The target is a DUF86 domain-containing protein from Bacillaceae.

Target sequence: MVKLSHEQLAVIQQYVALLETIEEGFAYVCESFTNYERTQGDVVLADIFMAFGQIDETNRSSLARFFADDRAVLEEIARFSAVADEAWKLDGKLHDTNAKQQVVENHLAPAFEAWKVSVMQHLRPYIEQ

Starting binder sequence: MRKPYEEMSLEERREYRRAARRERAEARARGEPVPPLPDMGSDVIARLREYERALVERFGPPQ

Backbone model:
């Protein structure tokens, strides 16, 4: 376990809080497809995409330095690219609710959850203390 | 007693979401009016933006 400063731990806590909130967002979006026009599904999905950008920035600018000596954590953080790849399947499809549902429910949300479960195995010790 | 969603802990929110999904599924199975989605969308939006802003504030906007 890498020793992190108080400031670095605060970054990890914010990062993990963001991941948990994205999970809540995907749950909302997936349930919203039953009556999509009367929901905030598009707004939540757009904000999730903004959050993905912030995950990438935080991975590159902070976590890569924090865990420079922990290759396992660095490799898991880098696997977020697989989640981003699933998000790209929505390119040109955001106007099509059925295509959006197919990609989000069958590809994007499961990919994020799988990655989150895996990366959290490495990060949980830093937030449970 | 029922708390507002934004006052729930992480585990309480998970239980709330699980219960709401179950209630909607049960109503659907009974042929009854399906309860509307829980009013969690606005909270999720606000928190996503708050946490994004907090990270930007510590490290500046992406380069």
């Amino acid at each position: 376990m890498v020793k992190l400063s108080h400031e670095q731990l605060a970054v990890i806590q914010q990062y993990v809080a963001l991941l948990e909130t994205i999970e809540e967002g995907f749950a909302y979006v997936c349930e919203s497809f039953t009556n999509y026009e009367r929901t905030q599904g598009d707004v939540v999905l757009a904000d999730i995409f903004m959050a993905f950008g912030q995950i990438d920035e935080t991975n590159r600018s902070s976590l890569a330095r924090f865990f420079a000596d922990d290759r396992a954590v660095l490799e898991e953080i880098a696997r977020f690219s697989a989640v981003a790849d699933e998000a790209w399947k929505l390119d040109g499809k955001l106007h099509d609710t059925n295509a959006k549902q197919q990609v989000v429910e069958n590809h994007l949300a499961p990919a994020f959850e799988a990655w989150k479960v895996s990366v959290m195995q490495h990060l949980r010790p830093y937030i449970e203390q | 007693m029922r708390k507002p969603y934004e006052e729930m802990s992480l585990e309480e929110r998970r239980e709330y979401r699980r219960a709401a999904r179950r209630e909607r599924a049960e109503a659907r199975a009974r042929g009854e009016p399906v309860p509307p989605l829980p009013d969690m969308g606005s909270d999720v939006i606000a928190r996503l933006r708050e946490y994004e802003r907090a990270l930007v504030e510590r490290f500046g906007p992406p380069q």

All structures and binding changes here are computed, reflecting a model's assessment of each variant's interface rather than any measurement.

The binder's Arg21, in helix 1, forms a salt bridge with target Glu31, while its Phe59, in helix 2, rests against target Val11 and Ser62. What happens with Arg21Ala and Phe59Tyr?

Prediction: The pair is harmless, and the starting design is kept. Ala21 only grazes Glu31, the Tyr59 hydroxyl hydrogen-bonds to Ser62, and binder Arg58 loses its salt bridge with target Glu7. Gains and losses may cancel, or these contacts may matter little.

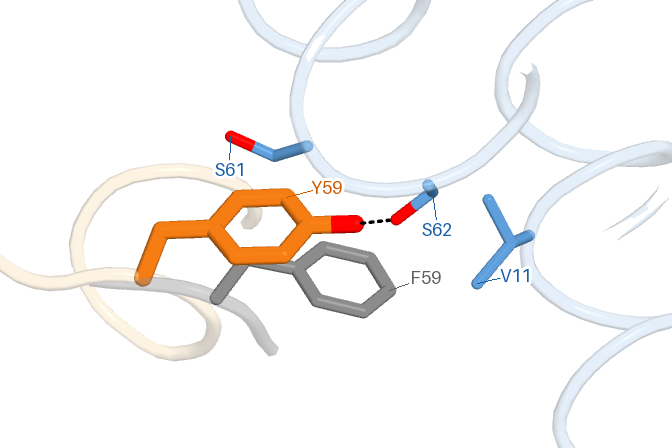
Phe59Tyr beside target Val11, Ser61 and Ser62, with the old side chain gray, the new one orange and target residues blue. These views use one predicted model apiece and draw its polar contacts as dashes; the description keeps to bonds found in a majority of the models.

Leu48, in the binder's helix 2, sits against target Thr21, Ile22 and Asp47. How does Leu48His fare?

Prediction: It is harmful, leaving no reliably modelled binding arrangement. A polar, rigid imidazole ring is probably a poor substitute for leucine in this partly hydrophobic spot.

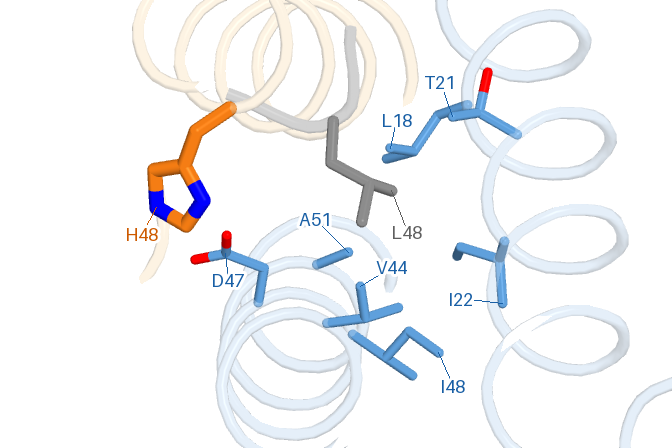
Leu48His, overlaid on the earlier design's pose, near target Thr21, Ile22 and Asp47.

Binder Arg14, in helix 1, pairs with target Glu20 but lies near the like charge of target Lys116. The binder's loop residue Leu37 contacts target Tyr28, Glu31, Ser32 and Thr39. What do Arg14Tyr and Leu37Lys do?

Prediction: Together they are harmful, and the binder's placement becomes uncertain. Removing a salt bridge or putting a charge against Tyr28 could each be responsible.

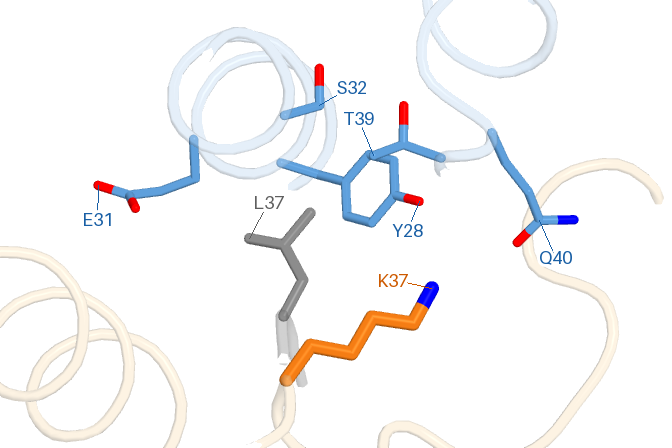
Leu37Lys, overlaid on the earlier design's pose, near target Tyr28, Glu31, Ser32 and Thr39.

In the binder's helix 2, Val44 touches target Glu24, and Phe59 touches target Val11 and Ser62. What if Val44Phe is combined with Phe59Tyr?

Prediction: This variant is harmful, with no dependable docking position. Because Phe59Tyr was tolerated in another pairing, suspicion falls on Phe44, whose ring may be too large for the space.

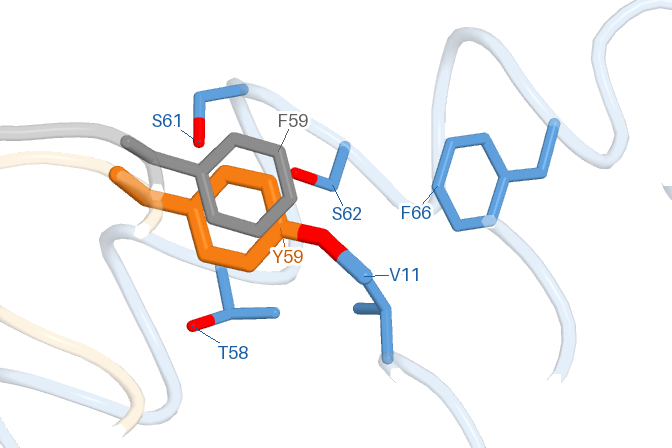
Phe59Tyr near target Val11, Thr58 and Ser62.

Arg13, in the binder's helix 1, only brushes target Glu24. What is the effect of Arg13Tyr?

Prediction: The mutation is harmful, and the complex is no longer modelled with confidence. So slight a contact does not explain this, though arginine's positive charge may suit the acidic surface nearby.

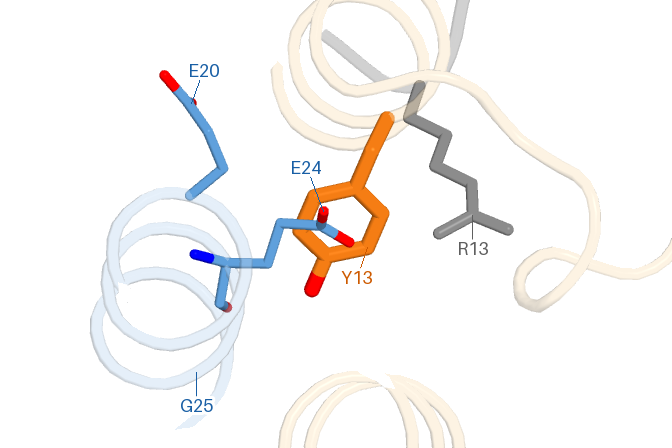
Arg13Tyr, overlaid on the earlier design's pose, near target Glu20, Glu24 and Gly25.

Binder Val44 lies against target Glu24, and binder Leu48, one helical turn along, against target Thr21, Ile22 and Asp47. How do Val44Met and Leu48Ala perform?

Prediction: The combination is harmful and yields no trustworthy placement. Alanine probably leaves a gap where leucine fitted, and methionine may crowd position 44, but their effects cannot be separated.

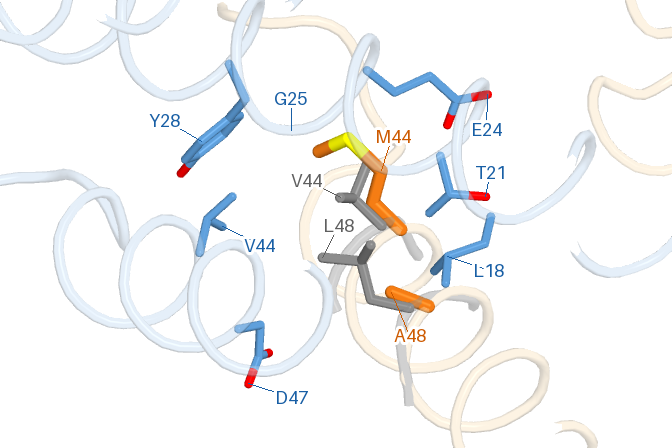
Leu48Ala and Val44Met near target Thr21, Glu24, Tyr28 and Asp47.

Leu10, in the binder's helix 1, leans on target Glu20, while Phe59 in helix 2 meets target Val11 and Ser62. What comes of Leu10Tyr with Phe59Ile?

Prediction: The pair is very helpful, and this becomes the best design so far. Tyr10 lies against target Glu20 and Glu23 and hydrogen-bonds to target Glu23 and Lys116. Ile59 retains contact with Val11, and binder Ala54 now meets target Gln14, although binder Arg14 loses its salt bridge with Glu20. Tyrosine plausibly suits this charged patch by offering both a packing surface and a hydroxyl, but neither mutation is tested alone.

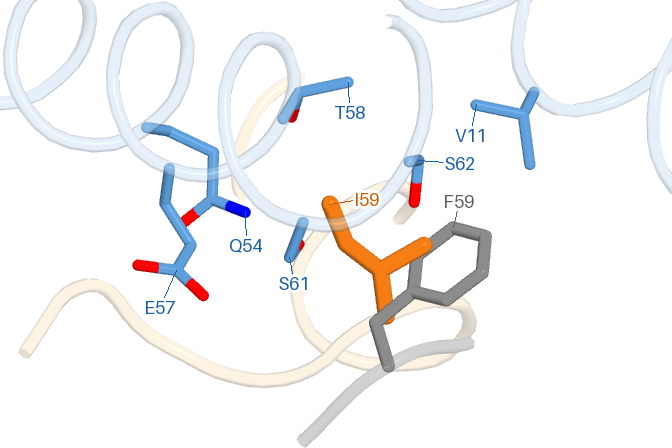
Phe59Ile near target Val11, Thr58 and Ser62.

With Tyr10 and Ile59 carried forward, binder Met40 at the start of helix 2 contacts target Glu24 and Tyr28. What does Met40Ile do?

Prediction: It is helpful and joins the best design so far. Ile40 rests on Tyr28 and gives up Glu24, while binder Ser42 regains a hydrogen bond to target Gln40. The branched, less flexible side chain may sit more steadily on the aromatic ring.

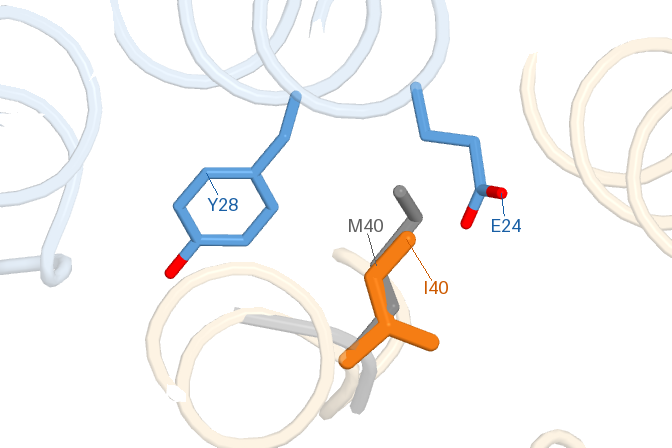
Met40Ile beside target Glu24 and Tyr28.

Arg47, in the binder's helix 2, hydrogen-bonds to target Thr21 and forms a salt bridge with target Glu24. Pro62, in the binder's tail, lies on target Gly53 and Gln54. What follows from Arg47Leu and Pro62Asn?

Prediction: These mutations are very harmful. Leu47 scarcely reaches Thr21, Asn62 makes no lasting contact, and binder Tyr5 and Tyr10 lose hydrogen bonds to target Glu24 and Glu23, respectively. Leucine cannot replace arginine's polar interactions, and losing proline may also loosen the tail.

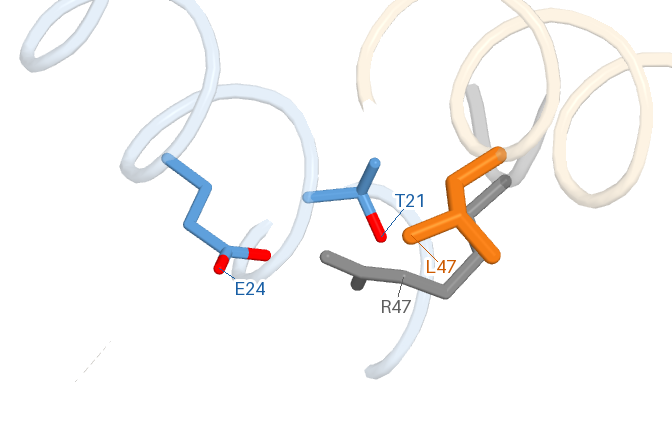
Arg47Leu beside target Thr21 and Glu24.

In the binder's helix 2, Leu48 contacts target Thr21, Ile22 and Asp47, whereas Val56 just skims target Gln54. How do Leu48Met and Val56His fare?

Prediction: The variant is harmful. Met48 keeps leucine's partners and also reaches target Ile48 and Ala51, while His56 still just skims Gln54. Binder Arg49 no longer packs against Asp47. The broader contacts do not explain the decline, though methionine's flexibility or the histidine could carry a cost.

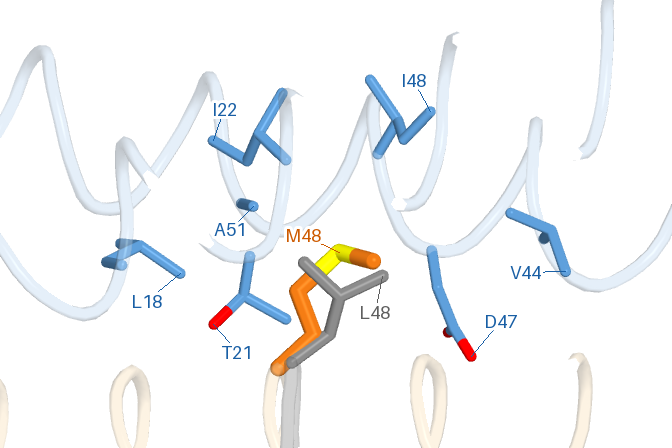
Leu48Met among target Thr21, Ile22, Asp47, Ile48 and Ala51.

Binder Ile40 rests on target Tyr28, and binder Arg49, in helix 2, makes a salt bridge with target Asp47. What happens with Ile40Val and Arg49Gly?

Prediction: The changes are very harmful. The shorter Val40 hardly touches Tyr28, and Gly49 has no stable contact with the target. Lost packing, the missing salt bridge and glycine's tendency to destabilize helices could all contribute.

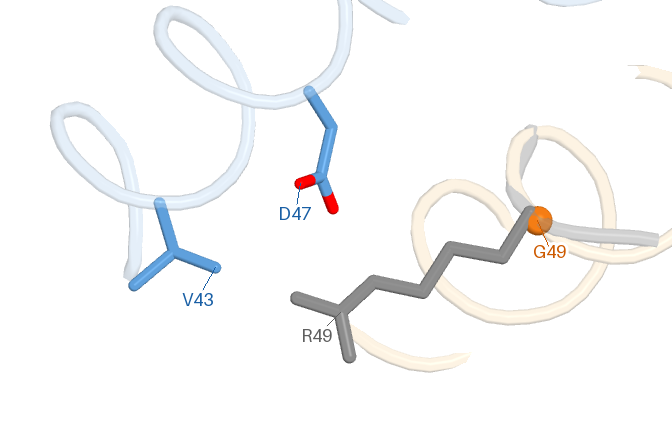
Arg49Gly near target Val43 and Asp47.

In the best design so far, binder Val44 lightly touches target Thr21, Glu24, Gly25 and Val44. Binder Arg58, late in helix 2, lies against target Val11. What do Val44Thr and Arg58Tyr bring?

Prediction: This pairing is very harmful. Thr44 has the same faint contacts, and Tyr58 spreads over target Val11, Ser62 and Phe66. Elsewhere, binder Arg17 loses its salt bridge with target Glu23, and binder Gly60 its backbone hydrogen bond to target Gln54. The ring may shift the binder, or threonine's hydroxyl may be poorly accommodated.

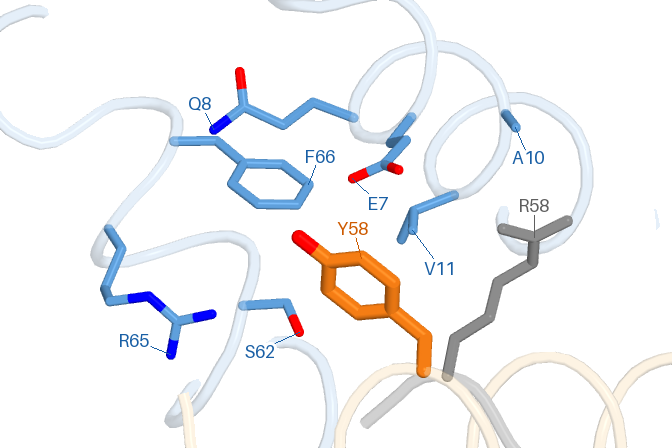
Arg58Tyr near target Val11, Ser62 and Phe66.

Binder Arg21 now lies against target Glu31 without a salt bridge, and binder Leu37 contacts target Tyr28, Glu31, Ser32 and Thr39. What is the result of Arg21Ala with Leu37Tyr?

Prediction: The pair is helpful, and both mutations enter the best design so far. Ala21 makes only glancing contact with Glu31, while Tyr37 settles against Tyr28 and Glu31. Binder Arg24 exchanges a hydrogen bond to target Asn35 for bonds to target Thr34 and the Glu31 backbone. Aromatic packing on Tyr28 is a plausible benefit, and alanine may make room, but neither is isolated.

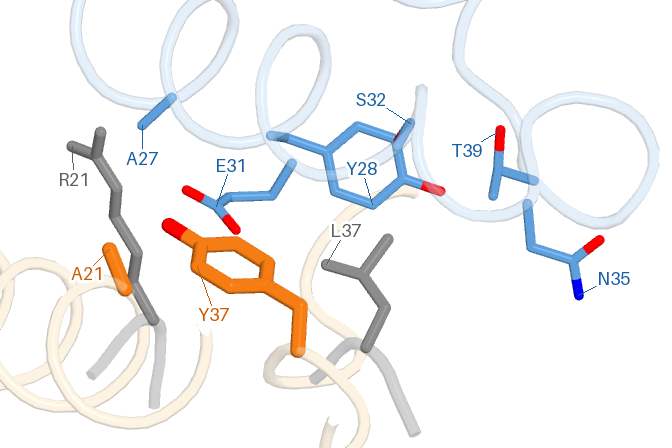
Leu37Tyr and Arg21Ala near target Tyr28, Glu31, Ser32 and Asn35.

In the binder's helix 2, Ser42 hydrogen-bonds to target Gln40 through both side chain and backbone, and Ile59 now touches target Thr58. How do Ser42Ala and Ile59Thr perform?

Prediction: They are harmless but bring no gain, so neither is kept. Ala42 preserves the backbone bond. Thr59 contacts target Val11 and Ser62 and hydrogen-bonds to target Gln54 and Thr58, perhaps offsetting the lost serine hydroxyl.

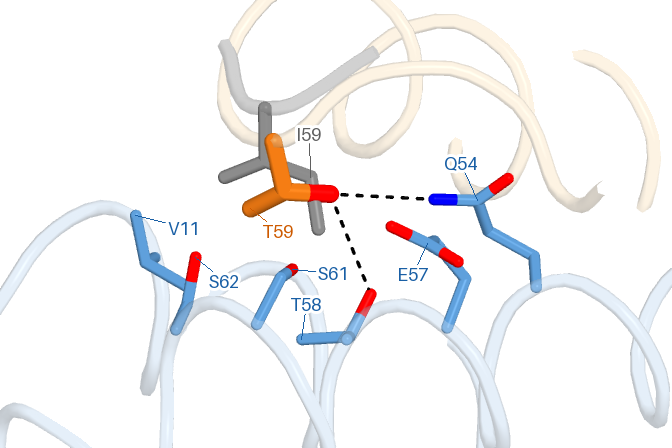
Ile59Thr near target Val11, Gln54, Thr58 and Ser62.

Tyr5, in the binder's opening loop, hydrogen-bonds to target Glu24, and Glu52, in its helix 2, lies against target Met50 and Gln54. What do Tyr5Trp and Glu52Asp change?

Prediction: The variant is harmless, leaving the best design so far in place. Trp5 only brushes Glu24, and the shorter Asp52 keeps just Gln54. The lost contacts may be dispensable, or offset by new packing of binder Arg17 against target Glu23 and Ala27.

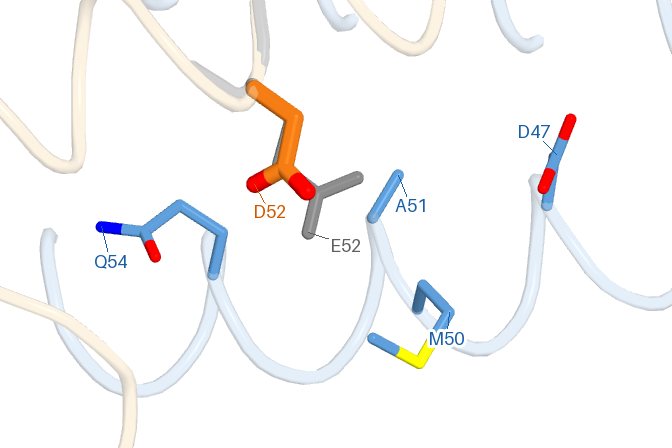
Glu52Asp near target Met50, Ala51 and Gln54.

Ile45, in the binder's helix 2, covers target Gln40, Val43 and Val44. What about Ile45Met?

Prediction: The swap is harmless, with no advantage, and is not carried forward. Met45 reaches the same residues, suggesting that this patch needs hydrophobic cover more than one exact shape.

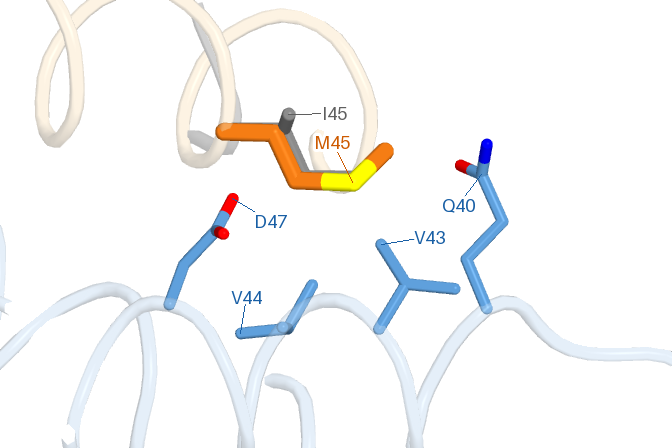
Ile45Met beside target Gln40, Val43 and Val44.

Binder Tyr37 sits against target Tyr28 and Glu31, and binder Arg47 bonds to target Thr21 and Glu24. What happens with Tyr37Leu and Arg47Met?

Prediction: Together they are harmful. Leu37 recovers its contacts with target Ser32 and Thr39, but Met47 only grazes Thr21 and Glu24. As with leucine at position 47, an uncharged side chain forfeits the hydrogen bond and salt bridge, a likely cost, though removing the Tyr37 ring may also matter.

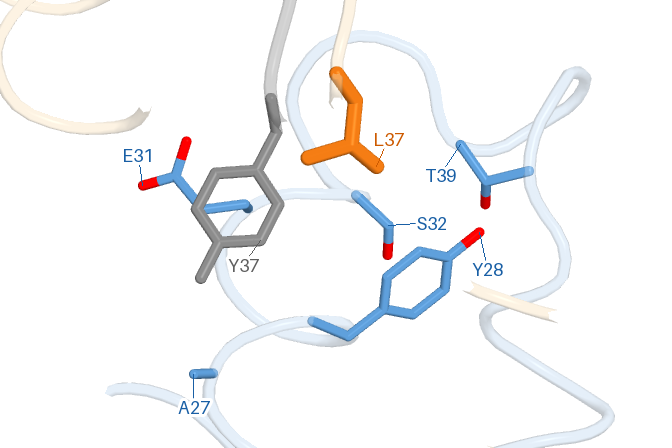
Tyr37Leu near target Tyr28, Glu31, Ser32 and Thr39.

The best design overall carries Leu10Tyr, Arg21Ala, Leu37Tyr, Met40Ile and Phe59Ile. It is predicted to bind far better than the starting design, with a confidently modelled interface.

Final binder sequence: MRKPYEEMSYEERREYRRAAARERAEARARGEPVPPYPDIGSDVIARLREYERALVERIGPPQ

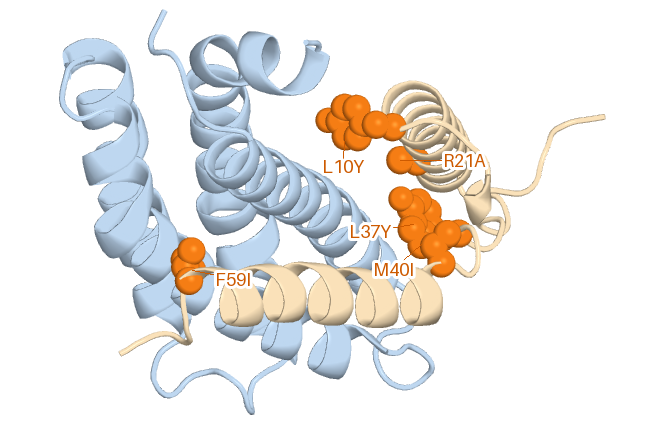
The final complex, with the target pale blue, the binder pale orange and side chains that differ from the start shown as orange spheres.

The predictions favor a binder that lays a hydrophobic helix face along the target and meets its acidic residues with arginines. Binder Leu48 fits against target Thr21 and Ile22, with a small nonpolar valine at binder position 44 and isoleucine or methionine at 45. Binder Tyr51 and Leu55, never varied, extend this face toward target Leu18 and Gln14. Target Tyr28 is best served by binder Ile40 and Tyr37, and the patch around target Glu20, Glu23 and Lys116 by binder Tyr10.

For charge pairing, the predictions favor binder arginines at 13, 14, 17 and 47 facing target Glu23 and Glu24, at 24 facing target Glu31, and at 49 facing target Asp47. Binder positions 5, 21, 42, 52 and 59 appear more forgiving. The predictions argue against replacing Leu48 or Val44, putting lysine at 37, or removing the charge at 13, 14, 47, 49 or 58, although only Leu48His and Arg13Tyr show such harm on their own. Extra contacts alone are a poor guide, since variants carrying Met48 or Tyr58 reach more of the target from those positions yet are predicted to bind less well.